Interviewer: The target is a DUF4019 domain-containing protein from Novosphingobium, possibly just one domain of it, and the binder is an antibody Fv.

Target sequence: MEYLGSGPIDWLCSAEAFLALVDRDDWAASWQATHKSFQLLNTVDWWAKASEGVRGRVGKPITRRLEKVDFTPAPPNGYWTVTFKARYAKAGDVTETLQMASEDGGWKVTAITVE

Starting design: VH: EVQLQESGPSLVKPSQTLSLTCSVTGDSVTNGYWSWIRKFPGNKLEYMGYINYKGYTYYHPSLKSRISITRDTSKNQYYLQLNSVTTEDTATYYCARQFDFYWGQGTSVTVSS VL: DIVLTQSPATLSVTPGDSVSLSCRASQSIILLLHWYQQKSHESPRLLIKYASNRVSGIPSRFSGSGSGTDFTLSINSVETEDFGMYFCQQITGDPLTFGGGTKLEIK

Predicted starting complex, target first:
Amino acid sequence: MEYLGSGPIDWLCSAEAFLALVDRDDWAASWQATHKSFQLLNTVDWWAKASEGVRGRVGKPITRRLEKVDFTPAPPNGYWTVTFKARYAKAGDVTETLQMASEDGGWKVTAITVE
Amino acid sequence: EVQLQESGPSLVKPSQTLSLTCSVTGDSVTNGYWSWIRKFPGNKLEYMGYINYKGYTYYHPSLKSRISITRDTSKNQYYLQLNSVTTEDTATYYCARQFDFYWGQGTSVTVSS
Amino acid sequence: DIVLTQSPATLSVTPGDSVSLSCRASQSIILLLHWYQQKSHESPRLLIKYASNRVSGIPSRFSGSGSGTDFTLSINSVETEDFGMYFCQQITGDPLTFGGGTKLEIK
Repeated sequence: MEYLGSGPIDWLCSAEAFLALVDRDDWAASWQATHKSFQLLNTVDWWAKASEGVRGRVGKPITRRLEKVDFTPAPPNGYWTVTFKARYAKAGDVTETLQMASEDGGWKVTAITVE
Repeated sequence: EVQLQESGPSLVKPSQTLSLTCSVTGDSVTNGYWSWIRKFPGNKLEYMGYINYKGYTYYHPSLKSRISITRDTSKNQYYLQLNSVTTEDTATYYCARQFDFYWGQGTSVTVSS
Repeated sequence: DIVLTQSPATLSVTPGDSVSLSCRASQSIILLLHWYQQKSHESPRLLIKYASNRVSGIPSRFSGSGSGTDFTLSINSVETEDFGMYFCQQITGDPLTFGGGTKLEIK
């Protein structure tokens, strides 16, 4: 765990901050919070349209709890996989999985799946 | 696959500096976090500190005045120095990769006059 | 420091028994707890990482559960090679700390 007041769980804080933006339908801000690798592959317009589609199918978020975390020591600096159990108004219980990659001394979302 | 091996003296006199080397194969010490942990007689484990991929260190507060962890990336090694040892520093010392905790075999160090 | 309290200190069982080992943290550590096995004269062996993630190569009879402050390592149908010491470790706060251990021994 790295020092500097950021704490050893700043990857979790970043994951939760990203999901808070998504929960508010702030597609532009959530996209800006993603890792550059995600941004290179996905435009903000694509992200907004894809996210609106998913929101329409699953409904509003109701609850979320942390279910599982794991660290994969793969180049360049490892990846955190963060899994939440969430409940949505239309879809009911779903599993949200985020992958976090390091960027400029922090951690950012590089992948998300909802199932 | 990652392998770690500790080396250094098995006997150190009180007030001297304990110096240990961890030799790493199968990964680079410039990736991830590289720790020192010791096990006292009686099975108590103490996390001593780490050096990370940027060369930043963390030290257990009780050791902070006496401990130094460094690395040599060209040799793919990292090191423990513990100054001013006493008999209470007698332990088995392990090096380990922190997040998935591949451990070395351990090296027994006795501090005795 | 975050104190990890393991119980029981010693657990005597017959091969084939199922057992649960407890680790309780002095404050929430979320899911950031590892379980290790250590046999005599060997290095610790990581069994479960992040409360519930069994490490590759670890037999399925080992499982972990819990979150927050209360964590359990379960061994279903203990085998003779399972006897030894078991430690939990938290990785949320400085310093990283270990529990005092549970000795699993043959009855």

Where does the antibody sit?

Designer: Across the strand residues L66 to F71 and W80, the nearby I9, W11 and L12, and the loop around N77. Target residues have no prefix, H: and L: mark the heavy and light chains, and numbering is sequential along each. Every structure here is a computed model, and every binding outcome a prediction drawn from such models.

Interviewer: What does L:I30Y, in CDR-L1, do?

Designer: It is predicted to destabilize the complex relative to the starting design. The isoleucine rests against I9 and L12, and the mutant cannot be placed reliably. A long aromatic side chain may fit poorly against that aliphatic patch.

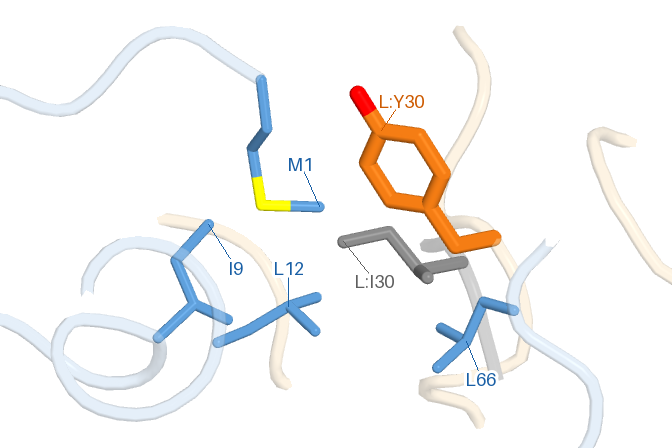
L:I30Y near I9, L12 and L66, with the old side chain gray, the new one orange and target residues blue. The close-ups each come from a single predicted structure, whose polar contacts are dashed; the text follows the consensus of the predictions, so the two can differ.

Interviewer: How about L:L31A with L:I91T, in CDR-L3?

Designer: The prediction is a strongly destabilized complex. L:L31 lies along L66 to V69, while L:I91 only grazes P8. The mutant has no dependable pose. Both substitutions remove nonpolar surface, but their shares cannot be separated.

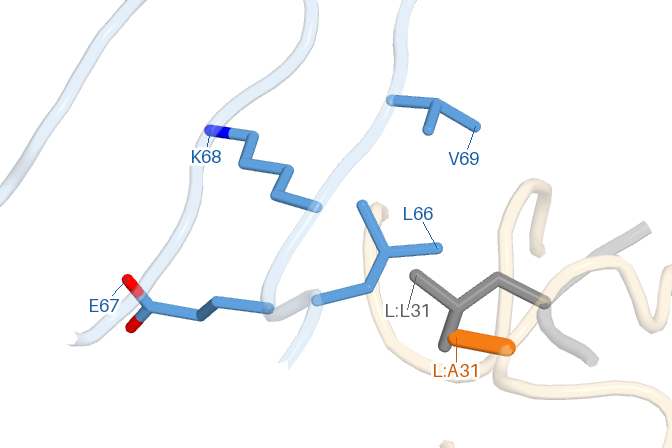
L:L31A beside target residues L66 to V69.

Interviewer: And H:F99E, in CDR-H3, with L:I30P?

Designer: Together they are predicted to destabilize the complex, and the pose becomes uncertain. Glutamate puts a charge where a ring meets F71 and W80, and proline constrains the backbone beside I9 and L12. Either could be responsible.

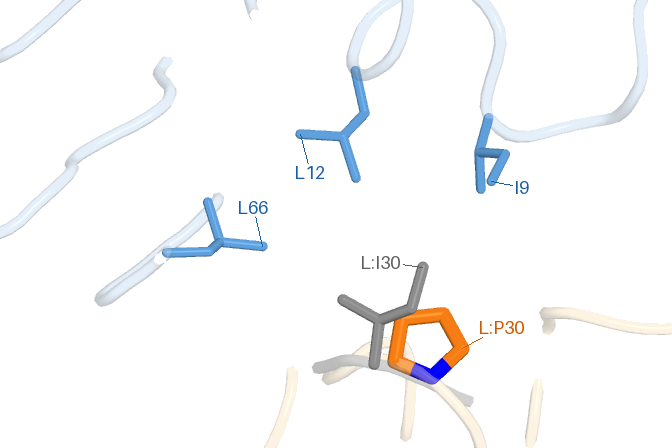
L:I30P laid onto the earlier design's pose, with I9, L12 and L66.

Interviewer: What happens with L:Y50S, in CDR-L2, plus L:I91P?

Designer: A large destabilization is predicted. L:Y50 covers V69, D70, F71 and W80, a surface serine is too small to span. Proline may also distort CDR-L3 near P8. With no trustworthy pose, both explanations remain inferences.

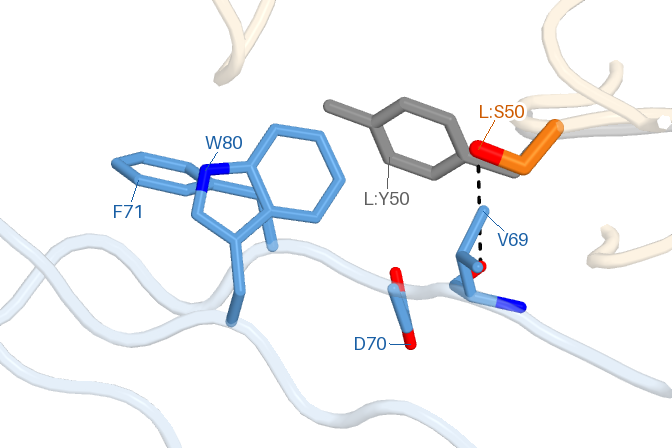
L:Y50S with V69, D70, F71 and W80.

Interviewer: What about L:N53P, also in CDR-L2?

Designer: This substitution alone is predicted to destabilize the complex severely. The asparagine leans on K68 and hydrogen-bonds to the V69 backbone. Proline has no polar side chain for that bond and restricts the loop, which may be why the mutant finds no clear placement.

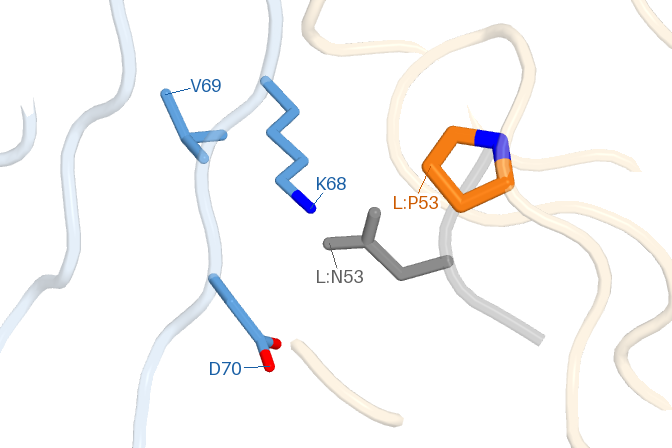
L:N53P next to K68, V69 and D70.

Interviewer: Suppose L:I30V is paired with L:S52E.

Designer: The complex is predicted to be much less stable, with its pose unresolved. Valine has less reach toward I9 and L12. L:S52, in CDR-L2, has no consistent contact, but glutamate there adds charge to a loop facing an acidic strand. Neither effect is isolated.

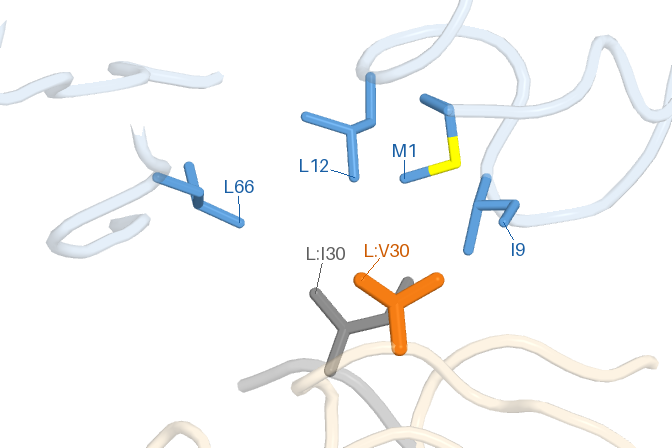
L:I30V with I9, L12 and L66.

Interviewer: How does L:L31I with L:Y50V fare?

Designer: It is predicted to destabilize the complex greatly, and no convincing pose emerges. The original residues together cover L66 to F71, plus W80. Both replacements are hydrophobic but branch close to the backbone, so shape may matter as much as greasiness.

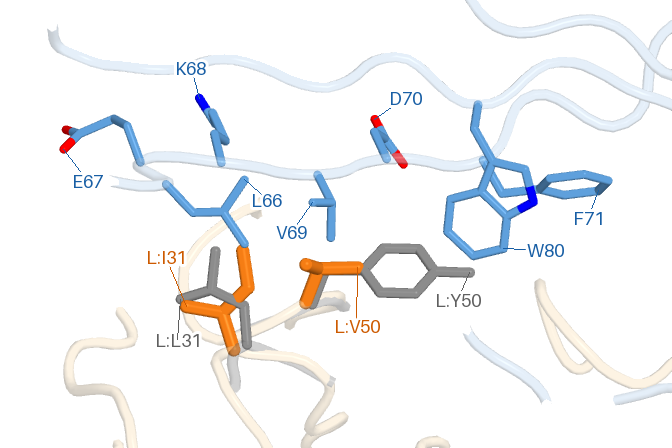
L:L31I and L:Y50V laid onto the earlier design's pose, with L66 to F71 and W80.

Interviewer: What does L:L32M, in CDR-L1, do?

Designer: It is predicted to stabilize the complex, and becomes the running best. Leucine touches W11, whereas methionine reaches both W11 and W80. Its longer, flexible chain and polarizable sulfur plausibly suit the tryptophan rings. The pose shifts, and L:I30 loses L12.

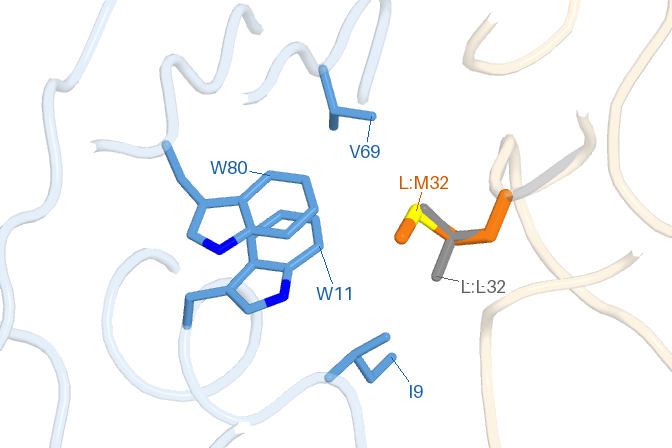
L:L32M among I9, W11, V69 and W80.

Interviewer: On that background, what about H:N31R, in CDR-H1, with L:D94Y, in CDR-L3?

Designer: The pair is predicted to stabilize the complex substantially, making this mutant the running best. Arginine lies against P75 and P76, which asparagine only brushes. Tyrosine settles on G7 and P8, where aspartate has no lasting contact. Long or flat side chains can cover proline rings well, though I cannot divide the credit.

The pose shifts again: the H:G32 backbone hydrogen-bonds to N77, H:D100 meets P73, and L:M32 adds I9.

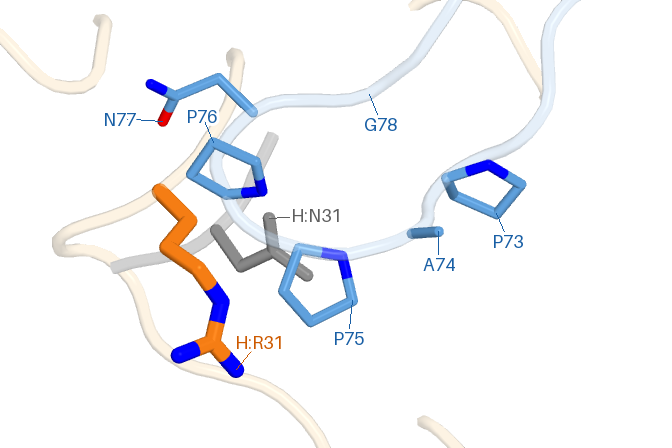
H:N31R along the target loop from P73 to G78.

Interviewer: Then L:M32I together with L:N53D?

Designer: Against the running best, predicted stability falls. Isoleucine keeps W11 but gives up I9 and W80. Aspartate loses the hydrogen bond to the V69 backbone, perhaps because it lacks asparagine's amide donor. L:L31 also loses E67 and K68, and new contacts elsewhere, including H:Y53 with S102 and G105, apparently do not compensate.

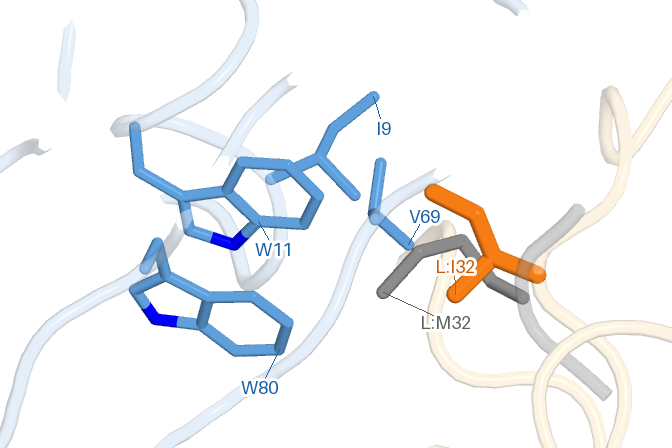
L:M32I among I9, W11, V69 and W80.

Interviewer: And L:L31R with L:Y50A?

Designer: That combination is predicted to destabilize the complex heavily, leaving the binding mode undetermined. Arginine brings a positive charge to the L66 to K68 stretch, and alanine removes the ring covering V69 to F71 and W80. Either could undermine the hold on this strand.

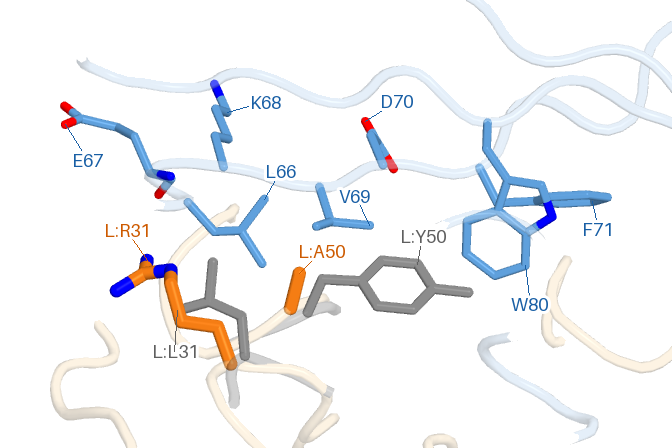
L:Y50A and L:L31R laid onto the earlier design's pose, with L66 to F71 and W80.

Interviewer: What does L:I30W give?

Designer: A predicted destabilization. In the running best, isoleucine only skims L12 and L66. Tryptophan makes fuller contact with I9 and L66, but L:T92 loses I9, while other contacts form at P8 and G105. As with tyrosine, a bulky ring may be awkward here, though the contacts alone do not explain the result.

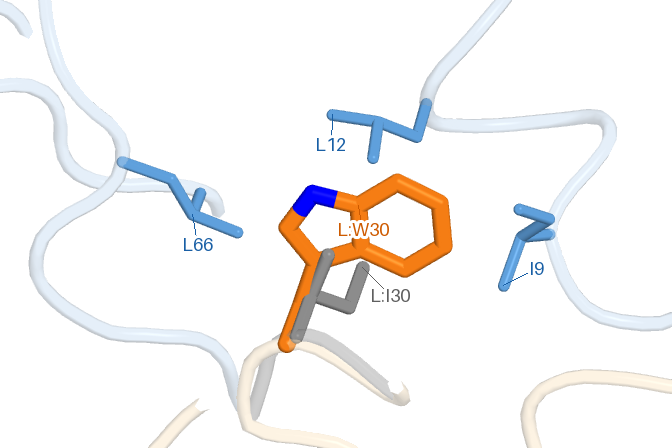
L:I30W with I9, L12 and L66.

Interviewer: How about H:F99Y?

Designer: The added hydroxyl is predicted to destabilize the complex. Phenylalanine now contacts P8, F71 and W80, and tyrosine keeps the aromatic partners but loses P8. A polar tip may be unwelcome in this nonpolar spot, despite a new hydrogen bond from H:Y53 to the G105 backbone.

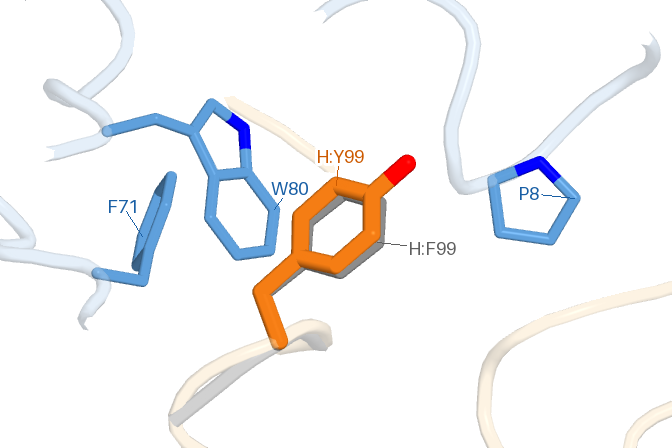
H:F99Y with P8, F71 and W80.

Interviewer: And H:F99Y combined with L:Y94F?

Designer: Here the predicted destabilization is large. H:Y99 again loses P8, while L:F94 retains G7 and P8. Since H:F99Y alone costs less, the hydroxyl of L:Y94 seems to contribute, although the contacts do not show how.

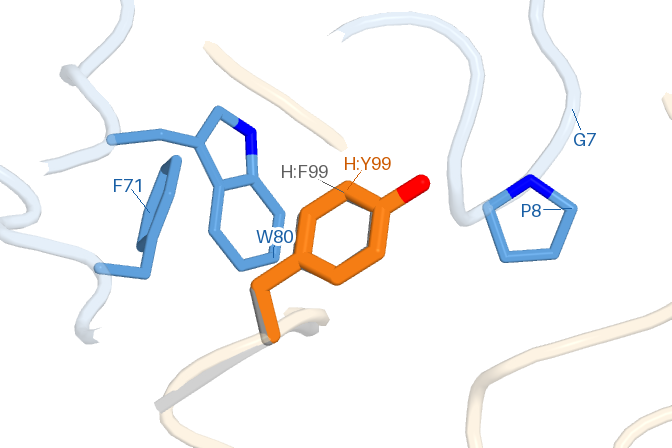
H:F99Y with G7, P8, F71 and W80.

Interviewer: What about H:R97K, at the base of CDR-H3?

Designer: It is predicted to destabilize the complex sharply. Arginine rests on P73, and lysine makes no steady contact. H:R31 also loses P75 and P76, and the H:G32 bond to N77 disappears. The charge is unchanged, so arginine's reach and flat guanidinium group probably help seat the heavy chain on this loop.

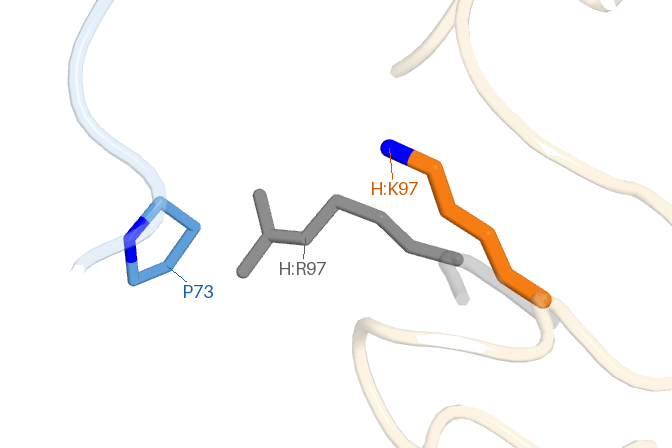
H:R97K beside P73.

Interviewer: What comes of L:N53P with L:Y94H?

Designer: The models predict a much less stable complex. Proline loses the V69 backbone bond, while histidine stays on G7 and P8. Amid other rearrangements, L:M32 loses W80, L:L31 loses K68 and H:D100 loses P73. L:N53P alone is very costly in the starting design, so it may suffice here, leaving histidine's effect unclear.

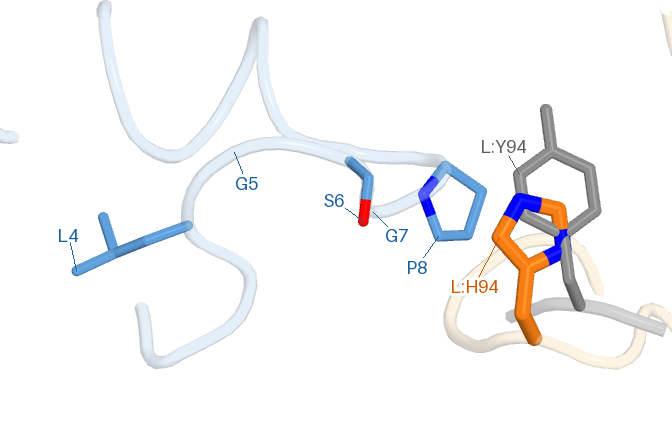
L:Y94H beside target residues L4 to P8.

Interviewer: And H:F99L?

Designer: Strong destabilization of the complex is predicted. Leucine keeps F71 but loses P8 and W80. The heavy chain also loses contacts with P75 and N77. Taken with the tyrosine result, this suggests the position needs both a ring's breadth and a nonpolar edge.

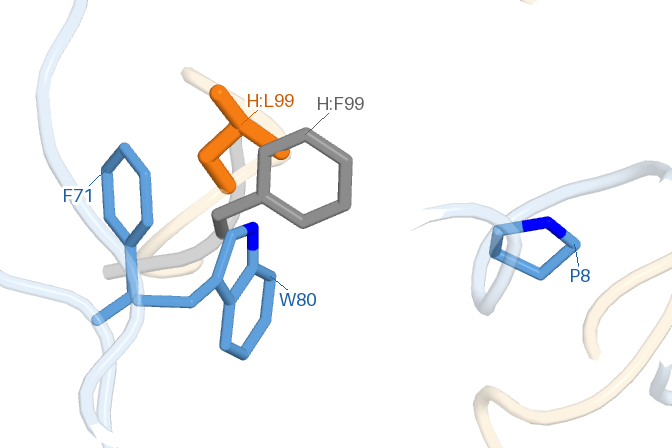
H:F99L with P8, F71 and W80.

Interviewer: What about H:K54R, in CDR-H2, with L:T92A, in CDR-L3?

Designer: These are predicted to stabilize the complex, and both carry forward. Lysine contacts D104 and G105, while arginine keeps only G105. Threonine rests on I9, while alanine just grazes P8 and I9. The thinner contacts do not explain the gain, and neither substitution is isolated.

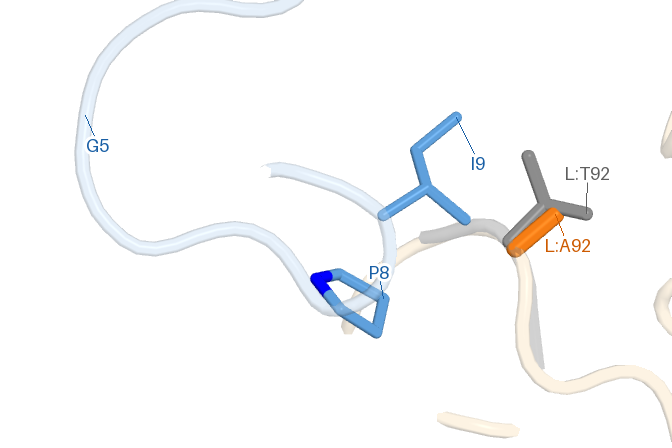
L:T92A near G5, P8 and I9.

Interviewer: Which design is best overall?

Designer: That last mutant, carrying H:N31R, H:K54R, L:L32M, L:T92A and L:D94Y. Its complex is predicted to be far more stable than the starting one, and its interface is modeled with confidence.

Final design: VH: EVQLQESGPSLVKPSQTLSLTCSVTGDSVTRGYWSWIRKFPGNKLEYMGYINYRGYTYYHPSLKSRISITRDTSKNQYYLQLNSVTTEDTATYYCARQFDFYWGQGTSVTVSS VL: DIVLTQSPATLSVTPGDSVSLSCRASQSIILMLHWYQQKSHESPRLLIKYASNRVSGIPSRFSGSGSGTDFTLSINSVETEDFGMYFCQQIAGYPLTFGGGTKLEIK

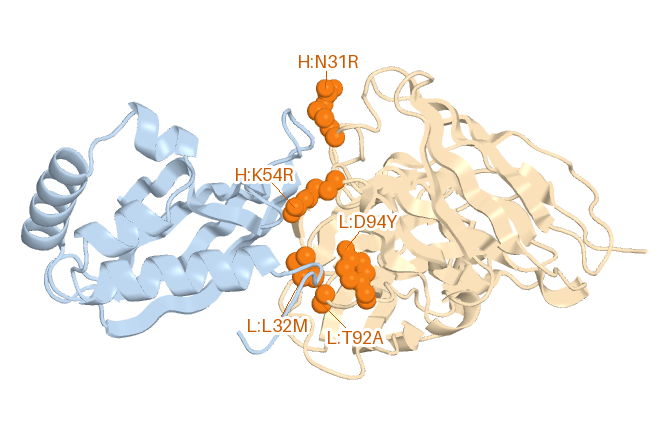
The whole final complex, with the target pale blue, the binder pale orange and side chains that differ from the start as orange spheres.

Interviewer: So what does this target want from a binder?

Designer: The predictions favor close nonpolar coverage of F71, W80 and W11, with phenylalanine at H:99 and flexible methionine at L:32. Along L66 to F71, they favor keeping L:L31, the ring of L:Y50 and the amide of L:N53, which bonds to the V69 backbone. The framework residue L:K49 adds a salt bridge to D70, though no mutant tests it.

On the proline-rich loops, they favor arginine at H:97 against P73 and, as a pair, arginine at H:31 against P75 and P76 with tyrosine at L:94 over G7 and P8. H:R54 and L:A92 are also favored together, for unclear reasons.

They argue against bulky aromatics at L:30, proline at L:53, lysine at H:97, and tyrosine or leucine at H:99. Replacing L:L31 or L:Y50 also looks risky, although that evidence comes only from combined substitutions. On this surface, even a conservative swap can carry a large predicted cost.